Substitutions in a three-helix minibinder against a bacterial RNA 2'-phosphotransferase

The surface covered by the binder is a mixed one. A helix offers a greasy face of phenylalanine, leucine and alanine, neighboring strands add small nonpolar side chains and histidines, and the loops and helix ends around them carry many arginines and lysines. The target is the probable RNA 2'-phosphotransferase from Bacillales, and the sequence used may be one domain of it. Enzymes of this family remove a 2'-phosphate from RNA.

The target sequence is: MLNHTAEVSLSKFMTKLLRHTPAEYGLLLDPEDGSCLLEDLQRVIHAAPKWAGITEEDIRQVVRNSEKQRFAIEEDRIKARYGHSHAKLAYEPGVPPEVLYHGTHQAALPSIFKEGLLPMGRQYVHLSEGLHFASLAGSRRGKLILLAVDTVKAVHLGVTFYYAGNEVWLSEPVPPACIALREEP

The starting minibinder, the first parent sequence, is: SDYLDEEEFQELMSKMREYFEKNSKLSDKQLQEMFDEMEEKYELTKEIDYENMQAFFLEVQLAQ

Predicted starting complex, target first:
Amino acid sequence: MLNHTAEVSLSKFMTKLLRHTPAEYGLLLDPEDGSCLLEDLQRVIHAAPKWAGITEEDIRQVVRNSEKQRFAIEEDRIKARYGHSHAKLAYEPGVPPEVLYHGTHQAALPSIFKEGLLPMGRQYVHLSEGLHFASLAGSRRGKLILLAVDTVKAVHLGVTFYYAGNEVWLSEPVPPACIALREEP
Amino acid sequence: SDYLDEEEFQELMSKMREYFEKNSKLSDKQLQEMFDEMEEKYELTKEIDYENMQAFFLEVQLAQ
Repeated sequence: MLNHTAEVSLSKFMTKLLRHTPAEYGLLLDPEDGSCLLEDLQRVIHAAPKWAGITEEDIRQVVRNSEKQRFAIEEDRIKARYGHSHAKLAYEPGVPPEVLYHGTHQAALPSIFKEGLLPMGRQYVHLSEGLHFASLAGSRRGKLILLAVDTVKAVHLGVTFYYAGNEVWLSEPVPPACIALREEP
Repeated sequence: SDYLDEEEFQELMSKMREYFEKNSKLSDKQLQEMFDEMEEKYELTKEIDYENMQAFFLEVQLAQ
């Protein structure tokens, strides 16, 4: 049974393993939902001498006592929960504006123009009606590249768009033919 | 590299915090929690690019 100080310390380490740098410790997460087996997490935790005696029940104790519900256990699998933005509500298909925007970086452009916009570790592609983030990042964008998505063409090619609220849209993968660079003003 | 250095990260976090304080219905507590989580991610990894920051911006925007 862990005391409170040990629970907090282990919780921080589990957060590092499940959210930030799993590969640093040889932990493989399910690419779809970010989960791993509890026994794999325990094995990786045991590789740290400080935690050599950690049991599965100790891990479950950390999960139960987490004030922010940072983790979820389902059957024999565990994953980190992302903050308040991960409410799993059903999204309704909607009719998007004719153009939506997506920010990316220079190194991703060859893949995007070859393969399209893919969820890349999320469930959906995230698109915006507006350019508010681009404005905050700077008018010169530096490392930020803006893409315009032709949603009329995308819908004709079978892409489903979901309105998530607050000028945010989610979509299935977007074909390259629907994507163009947005030029600076 | 494409990764933000600490000055770039902190400047953008500050601009985003100010934006949402003025333009969202989220409480100061909710904003602080979300921004603390992003700060923690940056401090643990140092591997945050503008695409990650955009994703974070949209996560906050969705939380309203």

In the starting model, the third binder helix supplies much of the contact. Its Phe57 meets target His132, Phe133 and Leu136, while Leu58 and Leu62 face the target strands. Binder acids pair with basic target residues at the rim: Glu8 with Lys143, Glu37 with Arg19 and Glu59 with Arg122. Every structure and every outcome described here is a computer prediction, and none has been tested at the bench.

The first variant combines four substitutions: proline in place of Glu40, tyrosine in place of Glu51, tryptophan in place of Phe57 and phenylalanine in place of Leu62. In the parent sequence, Glu40 on helix 2 only grazes target His20. The other three sit on helix 3, where Glu51 hydrogen-bonds to Thr104 and His105, Phe57 rests on His132, Phe133 and Leu136, and Leu62 lies against Ala164 and Val168. The variant is predicted to bind much more weakly, and the parent sequence is kept. The model finds no reliable placement, so there are no new contacts to read and no single substitution can be blamed.

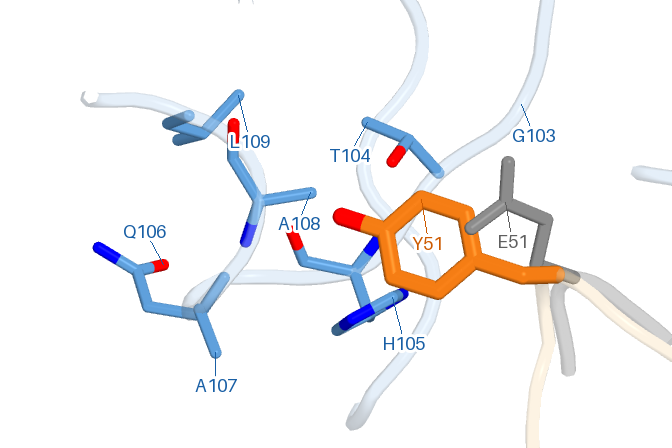
Tyrosine in place of Glu51, with the variant laid onto the earlier design's pose; the old side chain is gray, the new one orange, and target residues, including Thr104 and His105, are blue. In every panel, a dashed line is a polar contact in that particular model; the description keeps to bonds found in a majority of the models.

The next variant puts tryptophan in place of Tyr19, tryptophan in place of Glu37, serine in place of Lys41 and leucine in place of Glu51. Tyr19, on helix 1, leans on target Leu136; on helix 2, Glu37 forms a salt bridge with Arg19 and Lys41 has no steady partner; Glu51 again bonds to Thr104 and His105. Predicted affinity falls by a large margin, so the parent sequence stands. Again no dependable pose emerges. Two acids are lost beside basic or polar target groups, which may contribute, but the four effects cannot be separated.

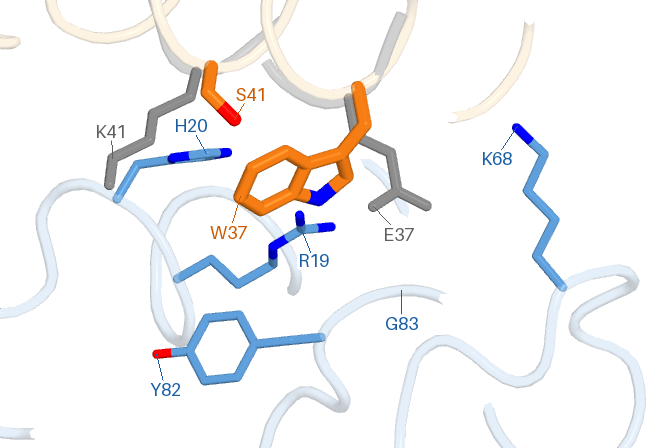
Tryptophan in place of Glu37 and serine in place of Lys41, with the variant laid onto the earlier design's pose, near target Arg19, His20 and Tyr82.

A single substitution follows on helix 1: tryptophan in place of Met16, a residue that makes only light contact with target Phe133 and Leu136. This variant is predicted to bind more weakly and is set aside. Its position on the target is not predicted with confidence; the likeliest reason is that the much larger side chain is hard to fit between the helices and this surface.

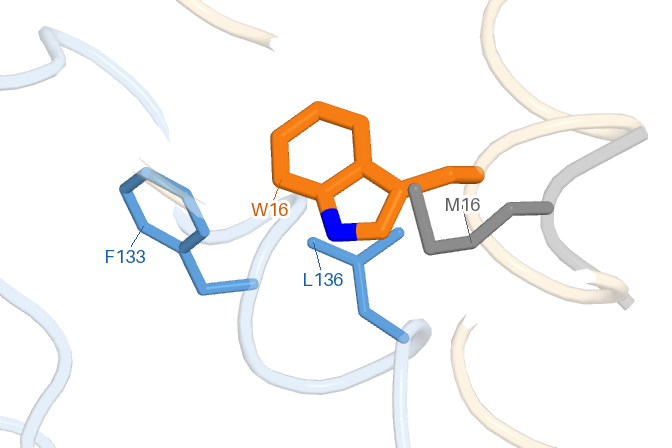
Tryptophan in place of Met16, with target Phe133 and Leu136.

On helix 2, leucine now takes the place of Glu40, whose contact with target His20 is slight. Predicted affinity is essentially unchanged, and the parent sequence remains. The binder shifts on the target, however. Leu40 now sits among Phe13, Tyr25, Ala47 and Ala48, a nonpolar setting that suits it, while binder Glu37 pairs with Lys16 and Lys41 with Glu24. These gains belong to a different pose, and they bring no predicted net benefit.

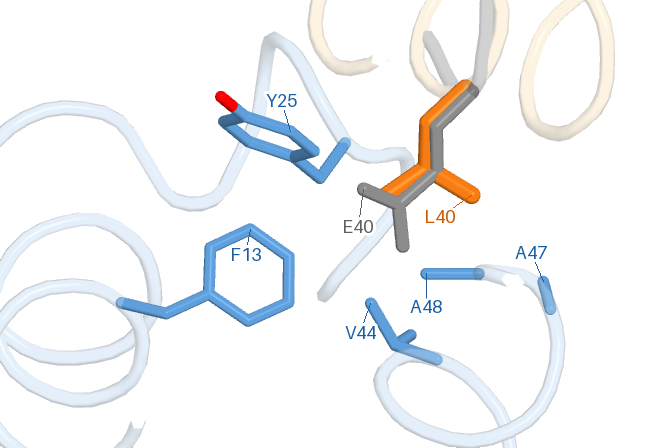
Leucine in place of Glu40, with the old binder laid onto the new pose, near target Phe13, Tyr25 and Ala47.

The next variant has phenylalanine in place of Met53, a helix 3 residue that lies on target Phe133. The substitution is expected to reduce affinity, and it is not retained. No trustworthy pose is available to show where the new ring goes. Both side chains are nonpolar, so the likelier problem is the bulk or stiffness of the ring compared with flexible methionine.

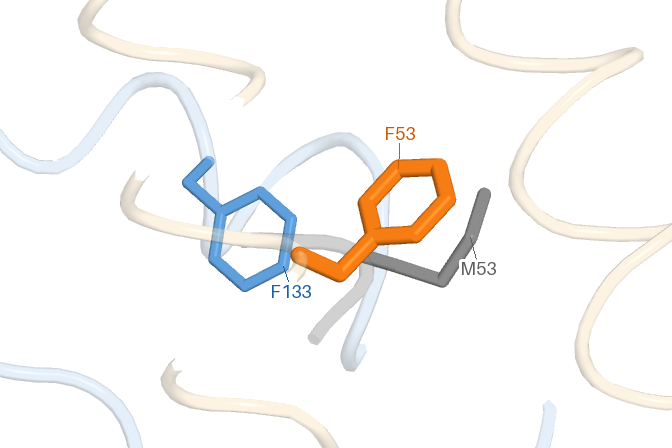
Phenylalanine in place of Met53, with target Phe133.

Aspartate in place of Glu51 keeps the charge on helix 3 but shortens the side chain. Glu51 hydrogen-bonds to target Thr104 and His105. The outcome is level with the parent sequence, which is kept. Asp51 still bonds to Thr104 but no longer to His105, as might be expected of a shorter acid. Elsewhere, binder Glu37 now pairs with Arg70 and Leu58 reaches Ser128, which may offset the loss.

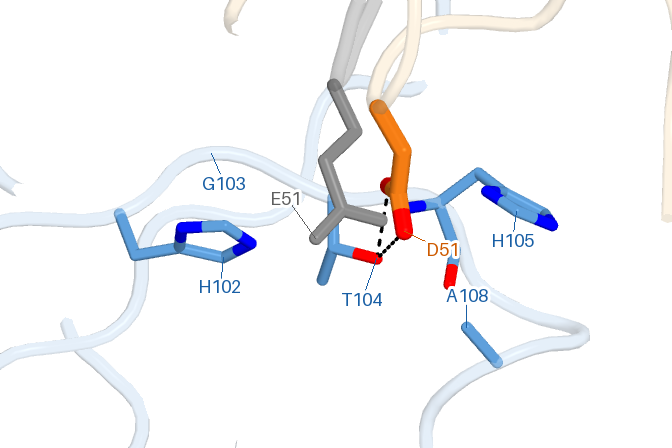
Aspartate in place of Glu51, with target His102, Thr104 and His105.

Near the start of the chain, in a loop, glutamate replaces Asp2, which rests against target His105. The variant is predicted to bind about as well as its parent, and the substitution is not carried forward. Glu2 hydrogen-bonds to His105 and also touches Ala107, but the backbone bond from binder Tyr3 to Lys143 disappears, as does Glu51's bond to His105. The longer acid seems to exchange contacts rather than add to them.

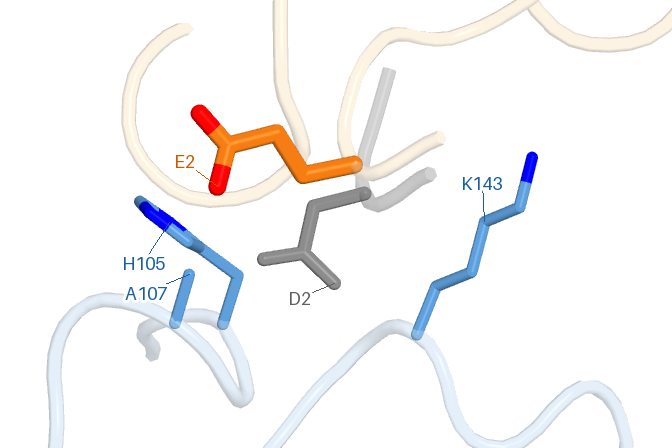
Glutamate in place of Asp2, with target His105, Ala107 and Lys143.

Asparagine in place of Lys41 changes a helix 2 residue that has no steady target contact. Predicted affinity hardly moves, and lysine stays. Asn41 comes only lightly near His20, and the same two bonds from Tyr3 and Glu51 are missing. With so little contact before or after, a small effect is unsurprising.

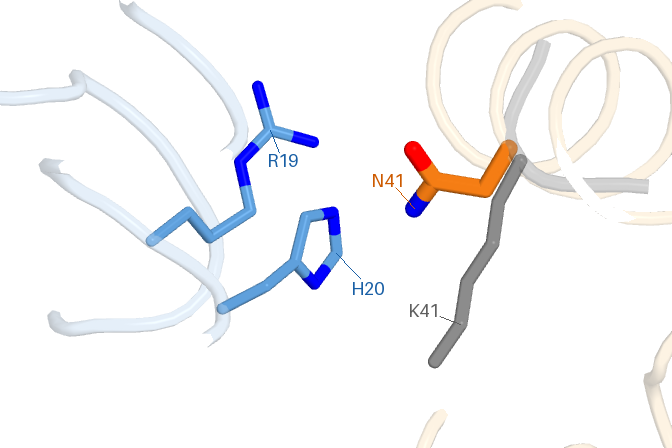
Asparagine in place of Lys41, with target Arg19 and His20.

Lysine in place of Glu33 reverses a charge on helix 2, again at a position without a steady target partner. The result is no clear difference, and the parent sequence is unchanged. Lys33 finds no steady contact either, so the position appears to lie outside the working interface.

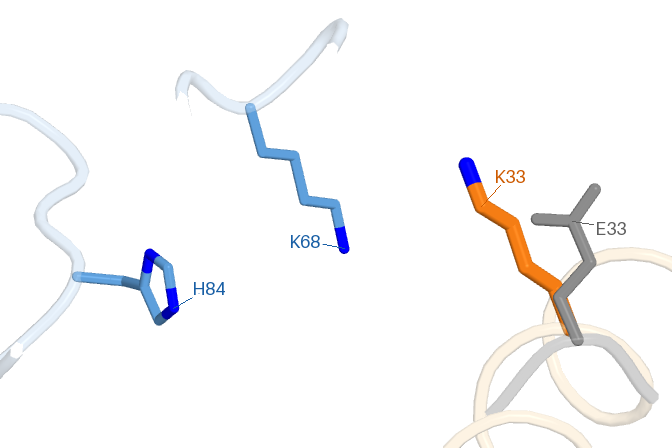
Lysine in place of Glu33, with target Lys68 and His84.

The next substitution is alanine in place of Leu62, near the end of helix 3, where leucine lies against target Ala164 and Val168. This variant is predicted to bind far more tightly, and it becomes the new parent sequence. Ala62 still touches both residues, and its backbone now hydrogen-bonds to Asn166. Binder Glu11 also pairs with Arg140, and Glu40 with Arg19, although the Tyr3 backbone bond and Glu51's bond to His105 are lost. A plausible reading is that the smaller side chain lets the helix end settle closer to the strand.

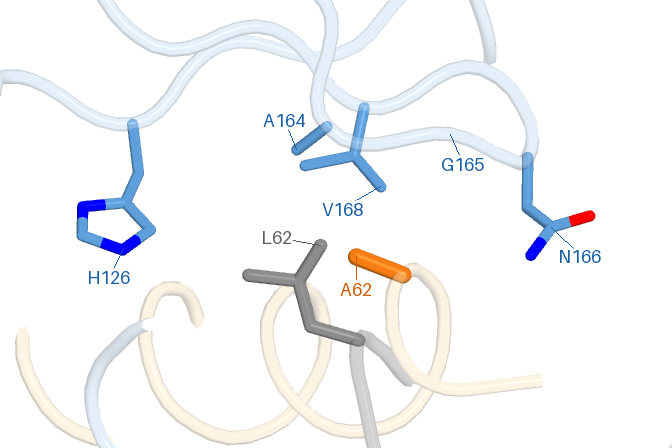
Alanine in place of Leu62, with target Ala164, Asn166 and Val168.

In this new parent sequence, aspartate is placed at Glu37 on helix 2. The glutamate lies along target Arg19 and hydrogen-bonds to the backbone of Ser85. Predicted affinity stays about the same, so glutamate is retained. Asp37 forms a salt bridge with Arg19, but binder Glu40 loses its own links to Arg19 and His20. One acid appears to take over from another.

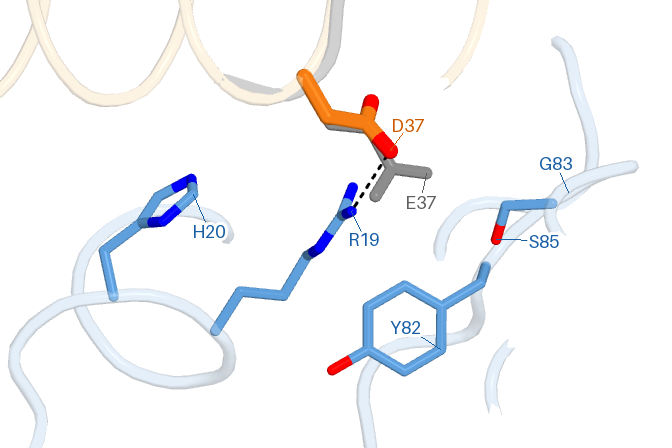
Aspartate in place of Glu37, with target Arg19, His20 and Ser85.

Phenylalanine in place of Leu58 tests the middle of the helix 3 contact, where leucine touches target His126, Leu127, Ser128 and Val168. The variant is predicted to bind more weakly and is dropped. Phe58 meets the same four residues, so the contact list does not explain the loss; a less comfortable fit for the larger ring is one possibility.

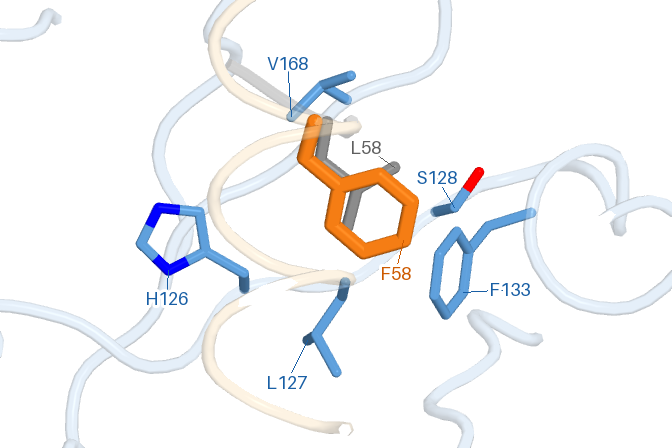
Phenylalanine in place of Leu58, with target His126, Leu127, Ser128 and Val168.

One residue earlier, methionine replaces Phe57, which covers target His132, Phe133 and Leu136. The prediction shows no meaningful change, and phenylalanine stays. Met57 touches the same three residues, which suggests that a large nonpolar side chain matters here more than an aromatic ring.

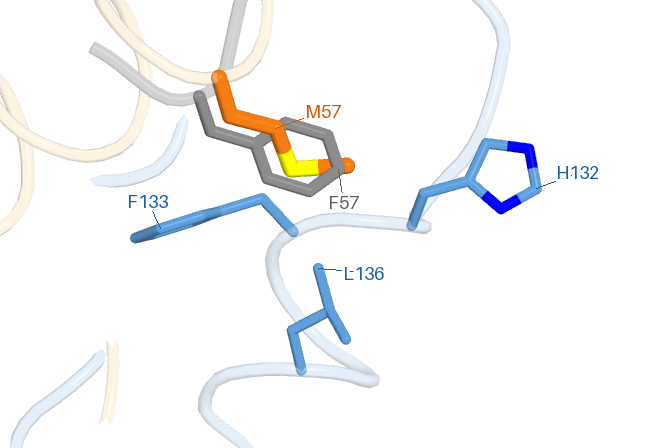
Methionine in place of Phe57, with target His132, Phe133 and Leu136.

Position 58 returns with alanine in place of Leu58, against the same four-residue patch. A large drop in affinity is expected, and leucine is kept. Ala58 reaches His126 and Val168 but no longer Leu127 or Ser128. Contacts from binder Met16 and Tyr19 to the target helix vanish too, as does Ala62's backbone bond. The small side chain probably leaves too little nonpolar contact.

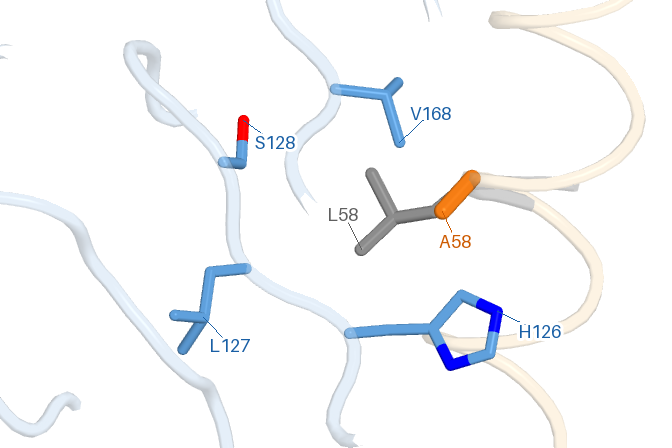
Alanine in place of Leu58, with target His126, Leu127, Ser128 and Val168.

At the start of helix 3, leucine is put in place of Tyr50, which rests on target Ala137. The substitution is expected to enhance affinity, and the variant becomes the parent sequence. Leu50 lies against Lys143 and Leu144 instead, and neighboring Asp49 gains a hydrogen bond to His105. Leucine's nonpolar side chain probably suits Leu144 and the carbon chain of the lysine.

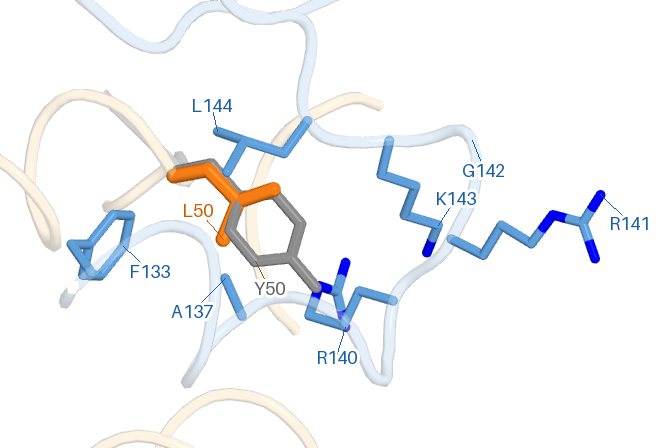
Leucine in place of Tyr50, with target Ala137, Lys143 and Leu144.

Another variant joins four substitutions: tryptophan in place of Met34, aspartate in place of Glu37, asparagine in place of Leu44 and aspartate in place of Asn52. Met34 has no steady contact; Glu37 lies by target Arg19 and Gly83; Leu44 touches Lys12 and Thr15; Asn52, on helix 3, just meets Arg122. The variant is predicted to bind more tightly than its parent, and all four are carried forward. Trp34 covers Gly83 and His84, Asp37 pairs with Arg19, and Asp52 pairs with Arg122, replacing Glu59's salt bridge there, while Asn44 has no steady contact. Added aromatic surface and well-placed charge may both help, but the shares are unknown; aspartate at 37 alone made no clear difference in an earlier parent.

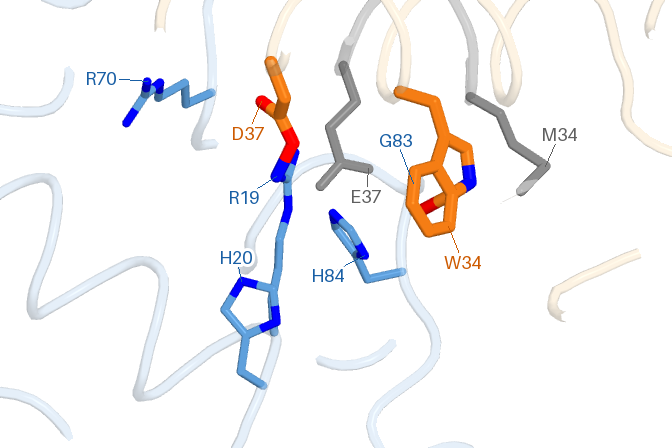
Aspartate in place of Glu37 and tryptophan in place of Met34, with target Arg19, Gly83 and His84.

That variant is the best of the series, and it is predicted to bind far more tightly than the starting design. It carries Trp34, Asp37, Asn44, Leu50, Asp52 and Ala62: SDYLDEEEFQELMSKMREYFEKNSKLSDKQLQEWFDDMEEKYENTKEIDLEDMQAFFLEVQAAQ

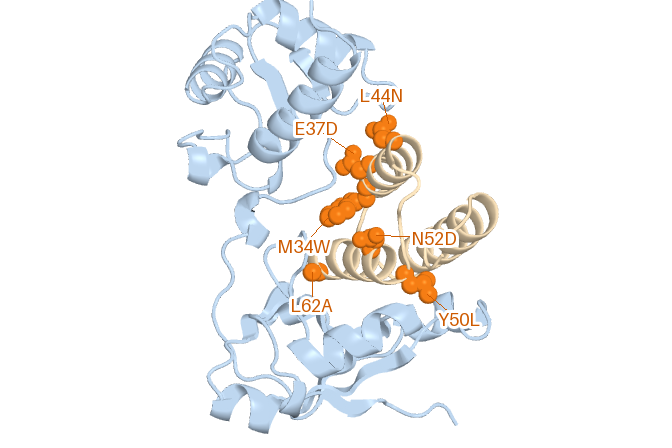
The whole final complex, with the target pale blue, the binder pale orange, and the side chains that differ from the start shown as orange spheres.

Taken together, the predictions favor a binder whose third helix carries a closely fitted nonpolar face. Position 57 needs a large nonpolar side chain against His132, Phe133 and Leu136, and phenylalanine and methionine serve equally. Position 58 favors leucine: alanine is too small and phenylalanine is also worse. Position 62 favors alanine beside Ala164 and Val168, and position 50 favors leucine near Lys143 and Leu144. Methionine is the better choice at 53 than phenylalanine, and at 16 than tryptophan. Around this core, the target's basic residues favor acids. Either acid is tolerated at 37 near Arg19 and at 51 near Thr104, and Asp52 facing Arg122 looks promising. So does Trp34 over Gly83 and His84, though both were tried only in company. Positions 33 and 41 tolerate the single changes tried and offer little to gain. What the predictions advise against is extra bulk at 16, 53 or 58, and trimming Leu58. Replacing the acid at 51 with a tyrosine or leucine appears only in combinations that fail badly, so it is a reason for caution rather than a settled rule.